The target was a WhiB family transcriptional regulator from Nocardia: MTKTVTALDDSAPSTDWRNQAACAGHPDPDLWFPISSDDPATEAKKICWDYCPVRDVCGMIAVRTGEQYAVAGGYRTSDPDERAQLREWLGFGRSAASRVRCTECGATFSTRAKFNTCEDCRGFAPVEDLHRHINALLDAGRSARSIAASASVGVSTICKLAKKEDGWQNVHKTIARRILAITLDDVHAITLDADAVA

The starting design was an 80-residue helical minibinder: SAEKMIKLFKKLEEKGLLPKGFYEAGEKMYKKLIKDTKDDEKIKEYLISWAKFRVDQEGLSDEEKEKFLKNVEKVAKLLQ

A model of the two together, with the target as the first chain:
Amino acid sequence: MTKTVTALDDSAPSTDWRNQAACAGHPDPDLWFPISSDDPATEAKKICWDYCPVRDVCGMIAVRTGEQYAVAGGYRTSDPDERAQLREWLGFGRSAASRVRCTECGATFSTRAKFNTCEDCRGFAPVEDLHRHINALLDAGRSARSIAASASVGVSTICKLAKKEDGWQNVHKTIARRILAITLDDVHAITLDADAVA
Amino acid sequence: SAEKMIKLFKKLEEKGLLPKGFYEAGEKMYKKLIKDTKDDEKIKEYLISWAKFRVDQEGLSDEEKEKFLKNVEKVAKLLQ
Repeated sequence: MTKTVTALDDSAPSTDWRNQAACAGHPDPDLWFPISSDDPATEAKKICWDYCPVRDVCGMIAVRTGEQYAVAGGYRTSDPDERAQLREWLGFGRSAASRVRCTECGATFSTRAKFNTCEDCRGFAPVEDLHRHINALLDAGRSARSIAASASVGVSTICKLAKKEDGWQNVHKTIARRILAITLDDVHAITLDADAVA
Repeated sequence: SAEKMIKLFKKLEEKGLLPKGFYEAGEKMYKKLIKDTKDDEKIKEYLISWAKFRVDQEGLSDEEKEKFLKNVEKVAKLLQ
């Protein structure tokens, strides 16, 4: 069953959606305003995709308003190809939904967008859960590099989540699930083997 | 012109009609824009989009954001 969550009309969404954006309050807001055609806006895009729970709303508004300057919805809208990709990602111009199998959980869902994960898997998890879990792993003897390798995420992502340096409250569930899948039992087993050798 | 837009931002900030630091940030953006393009209309469009974004990013009440966004819109209309 597909739920209709966000209105796509011109009426303003709840005013608090902008306060939930990952770019809100960022110390360097000009990251979202690349000027040179050579600036790929990599950091701003990564923040939008990994940490912004309102990215799709932001992208829909950018398409409807004709935004051509900001990074919005995780796309550099000053690039015509990326503007077209944003429209395609969100399903603008499609008349019918397709049935899609979620690449994360295998559930089947329907969408007019080019989403490849279901609504639940496209969601976000509290950074606090990751912060606690990562620190439990570190306290049990895993290194940040080892955690990153096991979760298939960057070491810098592990370090940022361990310290909560950037103030983000949410992280994409795909990242969260990879980190949370690392169990403390595996750490205890490794520690016991080391003790047995000694 | 885009230069007049930046001067209007300064005057509005001095009167409390834009957030603190808005003019300084806008002047930095303007200086980057004039190095990239000479198209004054493009620079004005960039600055307006940037200005709306900056107001939205401030830790302001919704009432203050709406007020400041209206002031940015007024500048955009005056310089069309």

The site centered on the target's P29, D30, W32, F33 and I35, flanked by R18, N19 and C23 to G25 and by the loop bearing E67 and Y69. The binder's third helix made most of the contacts, its second lay against target I35, and its fourth reached target N19. All structures and binding effects here were computed, not measured. Each variant was built on the baseline, the best design up to that point.

The first variant combined E45L and R54Q in the third helix. E45 had hydrogen-bonded to target Y69, while R54 had rested on target P29 and formed a salt bridge with D30. The pair was predicted to destabilize the complex severely. No reliable pose emerged, perhaps because polar links to both Y69 and D30 were removed with nothing to compensate.

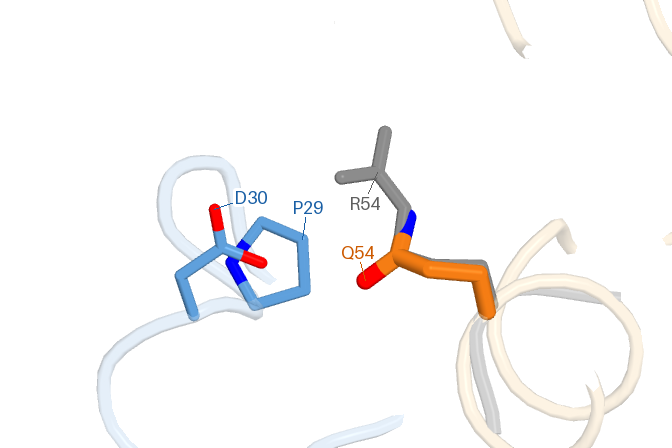
R54Q overlaid on the baseline pose near target P29 and D30, with the old side chain gray, the new one orange and target residues blue. Dashes in these pictures mark polar contacts in a single prediction; a bond that most other predictions lack is treated as absent in the text.

Next came M5I, K42E and S49I. Only S49 had made steady contacts, lying against target F33 and Y69 and hydrogen-bonding to E67. This variant was predicted to bind far worse and could not be placed with confidence. Isoleucine is bulkier than serine and has no hydroxyl, making position 49 the natural suspect.

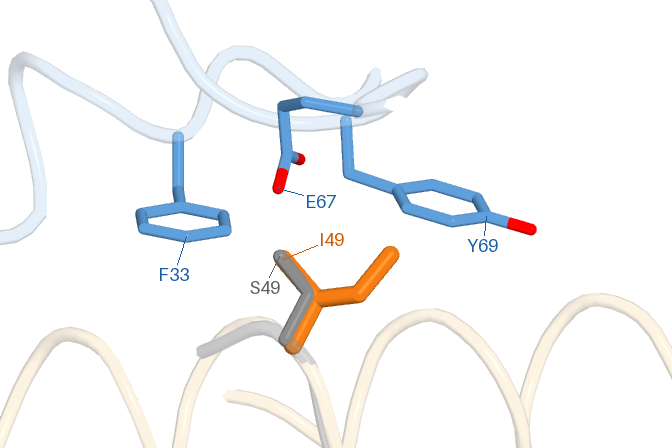
S49I overlaid on the baseline pose beside target F33, E67 and Y69.

D36S, E45D and D62E altered three acidic residues, which had respectively leaned on target I35, bonded to Y69, and grazed T15 and N19. Predicted binding was essentially unchanged, and the starting design remained the baseline. D45 kept the Y69 bond and E62 gained one to target T15, but S36 nearly lost I35, so gains and losses may have canceled.

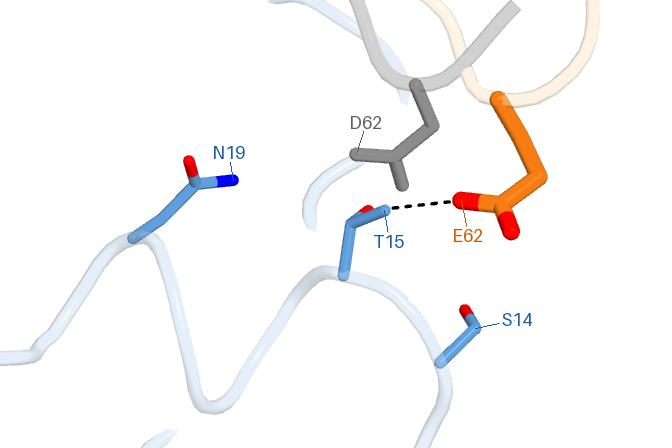
D62E with target S14, T15 and N19.

K32R, D36E and Q57N were all conservative. K32 and D36 had flanked target I35, and Q57 had touched target P29 and bonded to the backbone of C23 and G25. The set was predicted to stabilize the complex and became the baseline. R32 retained I35, the longer E36 also reached target S36, and N57 traded the C23 bond for bonds to the G25 and H26 backbone. Binder Y46 also bonded to the backbone of target F33. A closer fit along both helices plausibly helped, though no substitution was tested alone.

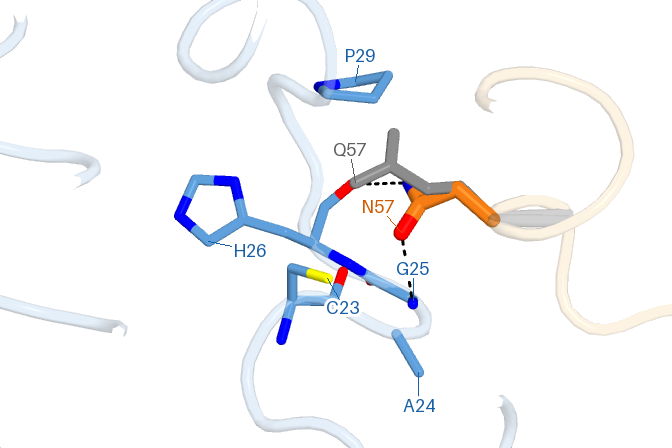
Q57N near target C23 to H26 and P29, with the old binder overlaid on the new pose.

The following variant carried E45L, F53S and K65S. E45 had bonded to target Y69, F53 had nestled among target C23, P29, W32 and F33, and K65 had bonded to target N19. The combination was computed to be favorable, and all three were carried forward. L45 and S53 made only glancing contacts, and S65 lay against target R18. The binder shifted, however, bringing its M29 onto target F33 and its R32 into a salt bridge with D30, which R54 gave up. Removing the large ring may have allowed this reseating. Evidently E45L could be tolerated, which cast suspicion on R54Q in the first variant.

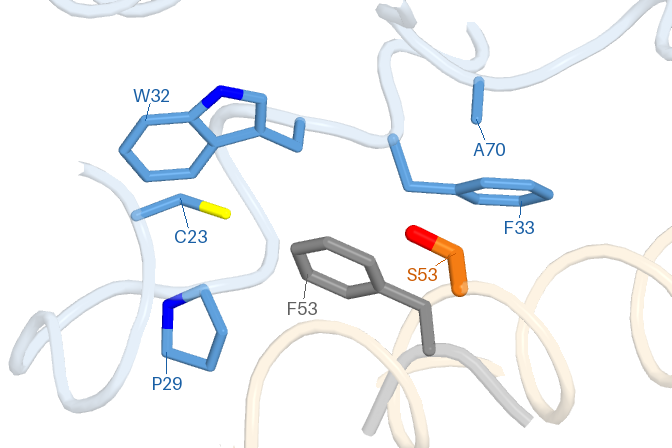
F53S among target C23, P29, W32, F33 and A70.

S49I was then paired with S65K, replacing one serine bonded to target E67 and another touching target R18. The result was expected to be a much weaker binder, with no dependable pose. Besides the lost hydroxyl at 49, a lysine near R18 might have been repelled in the shifted arrangement.

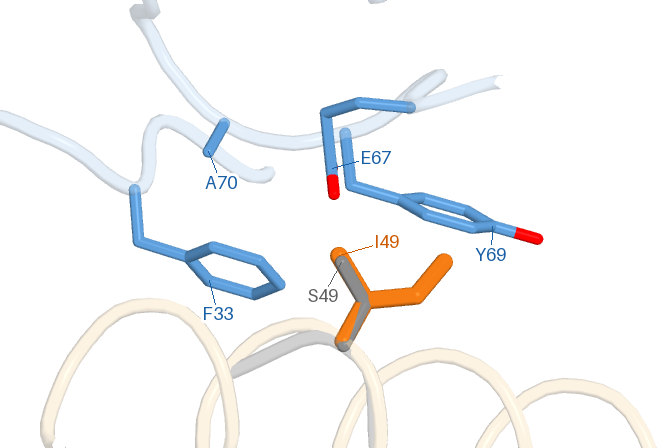
S49I overlaid on the baseline pose among target F33, E67, Y69 and A70.

Another variant joined M5I, L45M and S49I. M5 had no lasting target contact, L45 skimmed target Y69, and S49 sat against F33, Y69 and E67. Together they were predicted to diminish binding sharply. The pose was uncertain, but the mildness of the other two changes again pointed toward position 49.

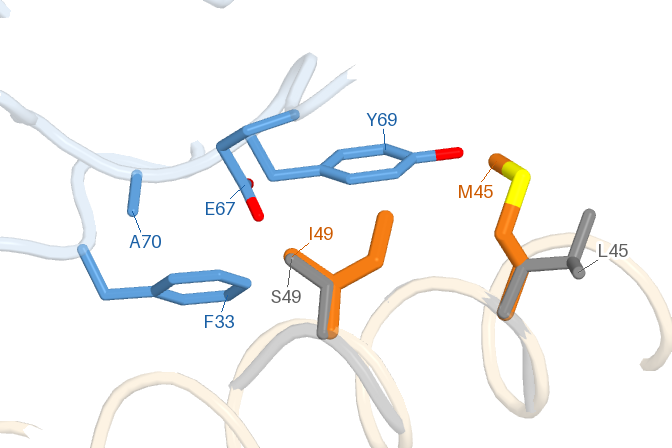
S49I and L45M overlaid on the baseline pose near target F33, E67, Y69 and A70.

M29W, S49H and S61Q each enlarged a side chain. M29 had lain against target D30 and F33, S49 had bonded to E67, and the loop residue S61 had brushed target D16. This set was computed to be highly unfavorable and yielded no convincing complex. Histidine can donate a hydrogen bond, but its ring, like the tryptophan's, may have been too large beside target F33.

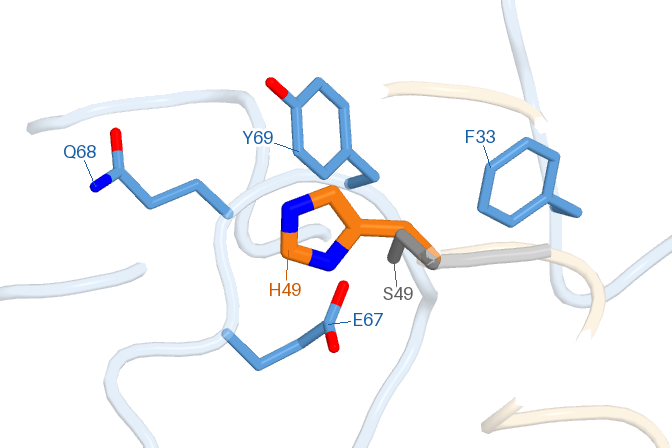
S49H overlaid on the baseline pose beside target F33 and E67 to Y69.

M29K and L45K put lysines where hydrophobic side chains had met target D30 and F33 and, lightly, Y69. Binding was predicted to be far worse, and the binder found no settled position. Although a lysine might pair with D30, burying charge against aromatic rings was probably costly.

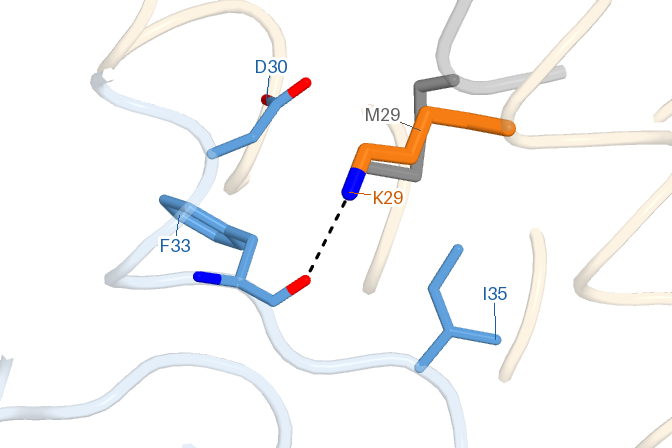
M29K with target D30, F33 and I35.

W50R, G59Q and S65W were tried together. W50 had bonded to target D30 while lying against F33, the backbone of G59 had bonded to target K160, and S65 had touched R18. The trio was predicted to destabilize the complex greatly. With no trustworthy pose the cause stayed open, but arginine would poorly mimic an indole that supplied both a hydrogen bond and a broad nonpolar face.

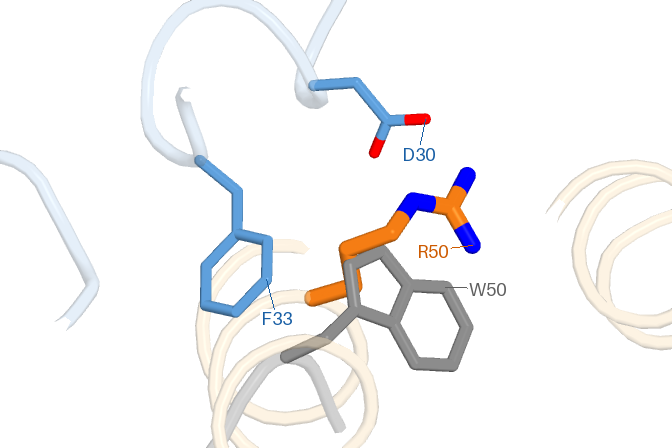
W50R overlaid on the baseline pose near target D30 and F33.

In the second helix, M29L and R32W replaced the methionine on target D30 and F33 and the arginine that paired with D30 and touched I35. A much weaker binder was expected from this pair, and its placement was unresolved. Tryptophan could not keep the salt bridge, and branched leucine may have fitted less well than flexible methionine.

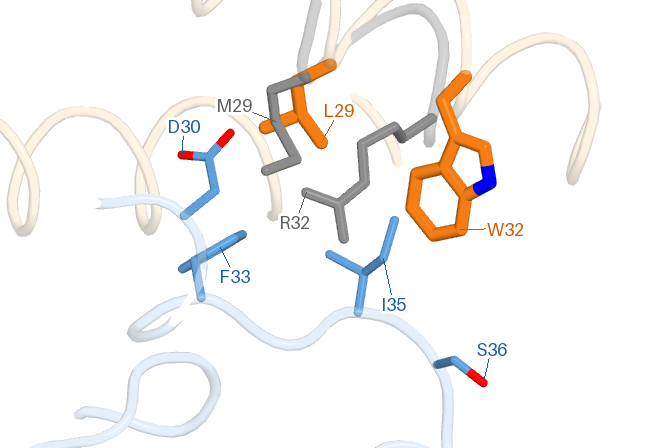
R32W and M29L overlaid on the baseline pose by target D30, F33, I35 and S36.

Y46L and S53R changed the third helix, where Y46 had rested on target Y69 and S53 had only grazed target W32, F33 and A70. They were predicted to boost binding, and this variant became the baseline. L46 contacted both F33 and Y69, while R53 ran along W32 and A70 and hydrogen-bonded to the backbone of target V71. Binder D56 also gained target W17, and D62 bonded to T15, although G59 lost K160. Arginine's slender stem and polar tip likely suited a recess lined with both nonpolar side chains and exposed backbone, but L46 may share the credit.

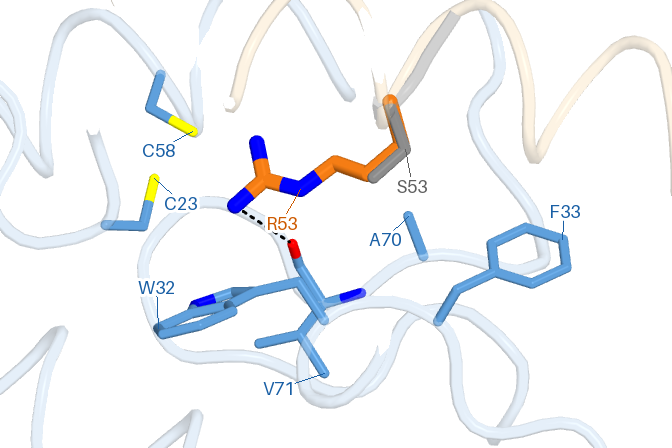
S53R among target C23, W32, F33, C58, A70 and V71.

S49I was next combined with E58M, exchanging the serine bonded to target E67 and a glutamate at the fringe of target G25. The variant was computed to be strongly unfavorable. I49 still touched F33 and Y69 but made no bond to E67, and M58 had no steady partner. Binder D56 lost target W17 and N57 lost P29, suggesting that the added bulk disturbed the seating of the helix.

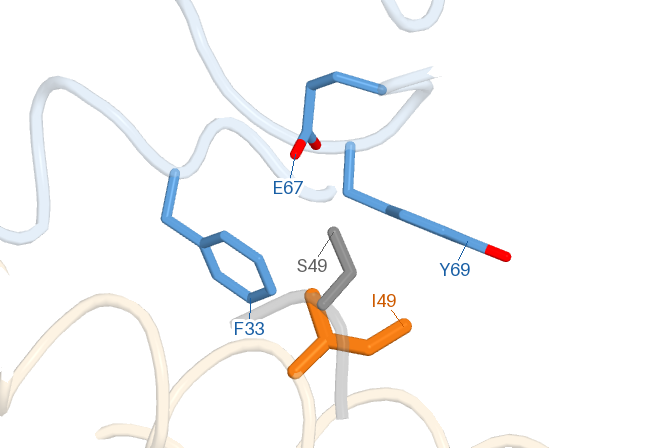
S49I with target F33, E67 and Y69.

E66D and L69W lay in the fourth helix, where E66 had formed a salt bridge with target R18 and L69 had just reached it. This design was predicted to bind worse. Neither new residue held a target contact, and binder R53 lost A70. The shorter aspartate probably could not span the gap to R18.

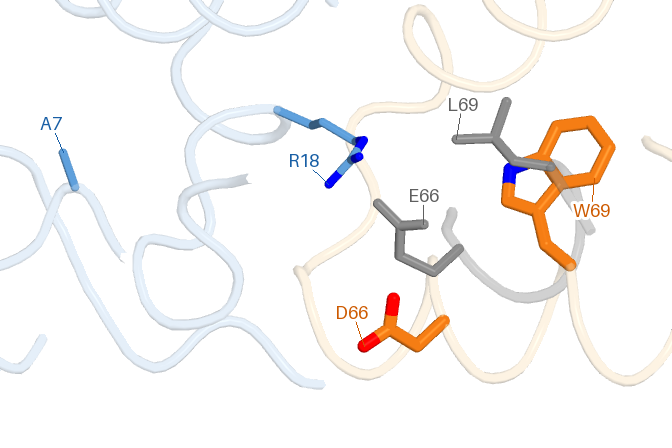
E66D and L69W with target A7 and R18.

K42E, S49I and R53F came next. K42 had no stable partner, S49 bonded to target E67, and R53 lay along W32 and A70 and bonded to V71. They were predicted to diminish binding. F53 settled among target P29, W32, F33 and A70, but the E67 and V71 bonds were gone, the pose shifted, and binder D56 lost its salt bridge to R18. Nonpolar contact apparently did not repay the lost polar links.

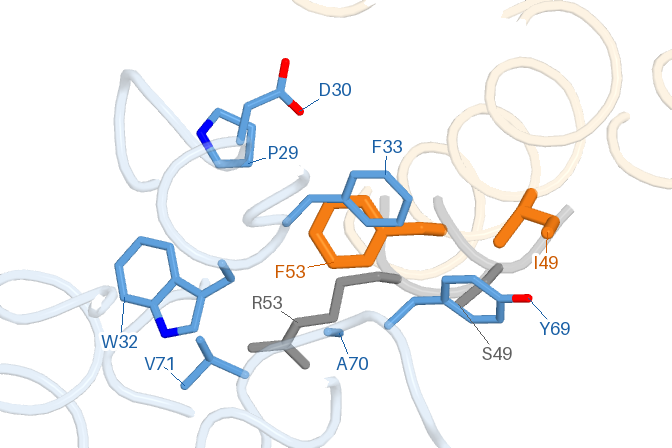
R53F and S49I amid target P29, D30, W32, F33, Y69, A70 and V71.

M29L, R32S and L60V shortened three side chains. M29 had covered target D30, F33 and I35, R32 had paired with D30, and L60 had brushed R18 and N19. The predicted complex was greatly destabilized. The binder adopted a different pose, with L29 against target W17 and V57, S32 against W17, and V60 making no steady contact. As with the earlier changes at 29 and 32, this suggested that the two residues helped fix the binder's orientation.

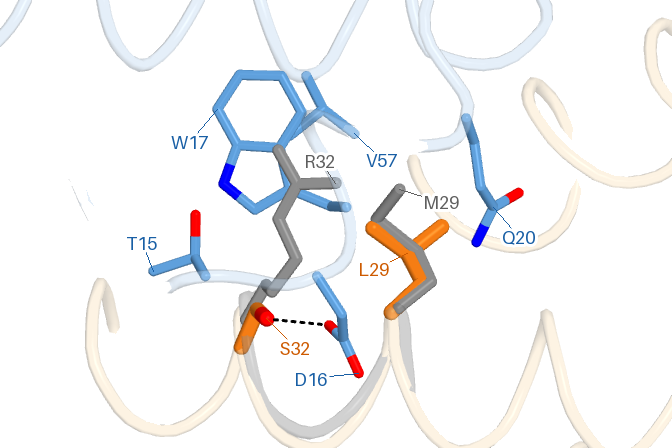
M29L and R32S near target T15 to W17, Q20 and V57, with the old binder overlaid on the new pose.

R32D, L46Y and S49T altered the arginine paired with target D30, the leucine on F33 and Y69, and the serine bonded to E67. The variant was expected to be a far weaker binder and had no well-defined pose. Aspartate would likely repel D30, so the result said little about threonine, which keeps a hydroxyl, or about tyrosine, which earlier baselines had accommodated.

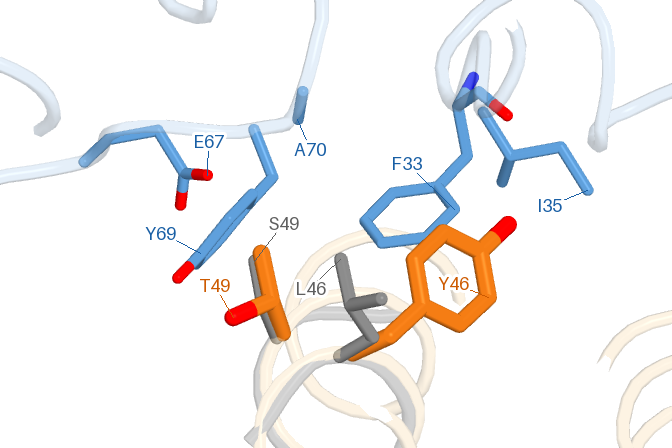
L46Y and S49T overlaid on the baseline pose near target F33, I35, E67, Y69 and A70.

L33Q, L45V and R53V replaced residues that had touched target I35, skimmed Y69, and reached W32, A70 and V71, respectively. The set was computed to be very unfavorable, with no credible docking. Glutamine would weaken the nonpolar cover on I35, while valine could not bond to V71 and is a poor helix former; any of these might have contributed.

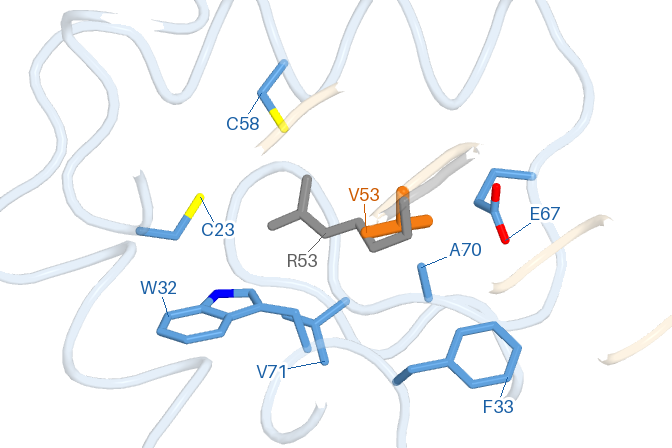
R53V overlaid on the baseline pose among target C23, W32, F33, C58, E67, A70 and V71.

The best design overall was the baseline established by Y46L and S53R. It differed from the start by K32R, D36E, E45L, Y46L, F53R, Q57N and K65S, and was predicted to bind far better, with a confidently modelled interface.

Its sequence was: SAEKMIKLFKKLEEKGLLPKGFYEAGEKMYKRLIKETKDDEKIKLLLISWAKRRVDNEGLSDEESEKFLKNVEKVAKLLQ

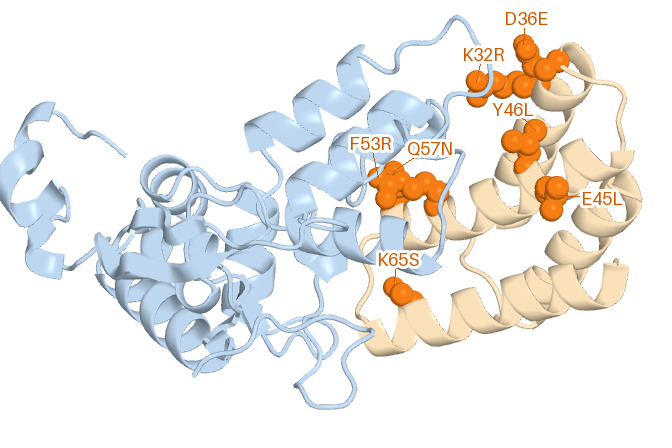
The final complex, with the target pale blue, the binder pale orange and side chains that differ from the start as orange spheres.

The predictions favored a binder that surrounded the target's F33, I35 and Y69 with nonpolar surface, supplied by M29, L33, L46 and W50, with E36 at the edge. They favored specific polar partners around that patch: R32 and W50 for target D30, a small serine at 49 for E67, a long arginine at 53 for the V71 backbone, and N57 beside the G25 loop. Target R18 was best met by acidic D56, D62 and E66, with a small residue at 65.

They disfavored bulk at 49, loss of the positive charge at 32, replacement of M29 or W50, nonpolar residues in place of R53, and shortening of E66. Because substitutions always came in groups, each preference remained an inference. The most consistent concerned S49, since every variant that replaced it was predicted to bind worse than its baseline.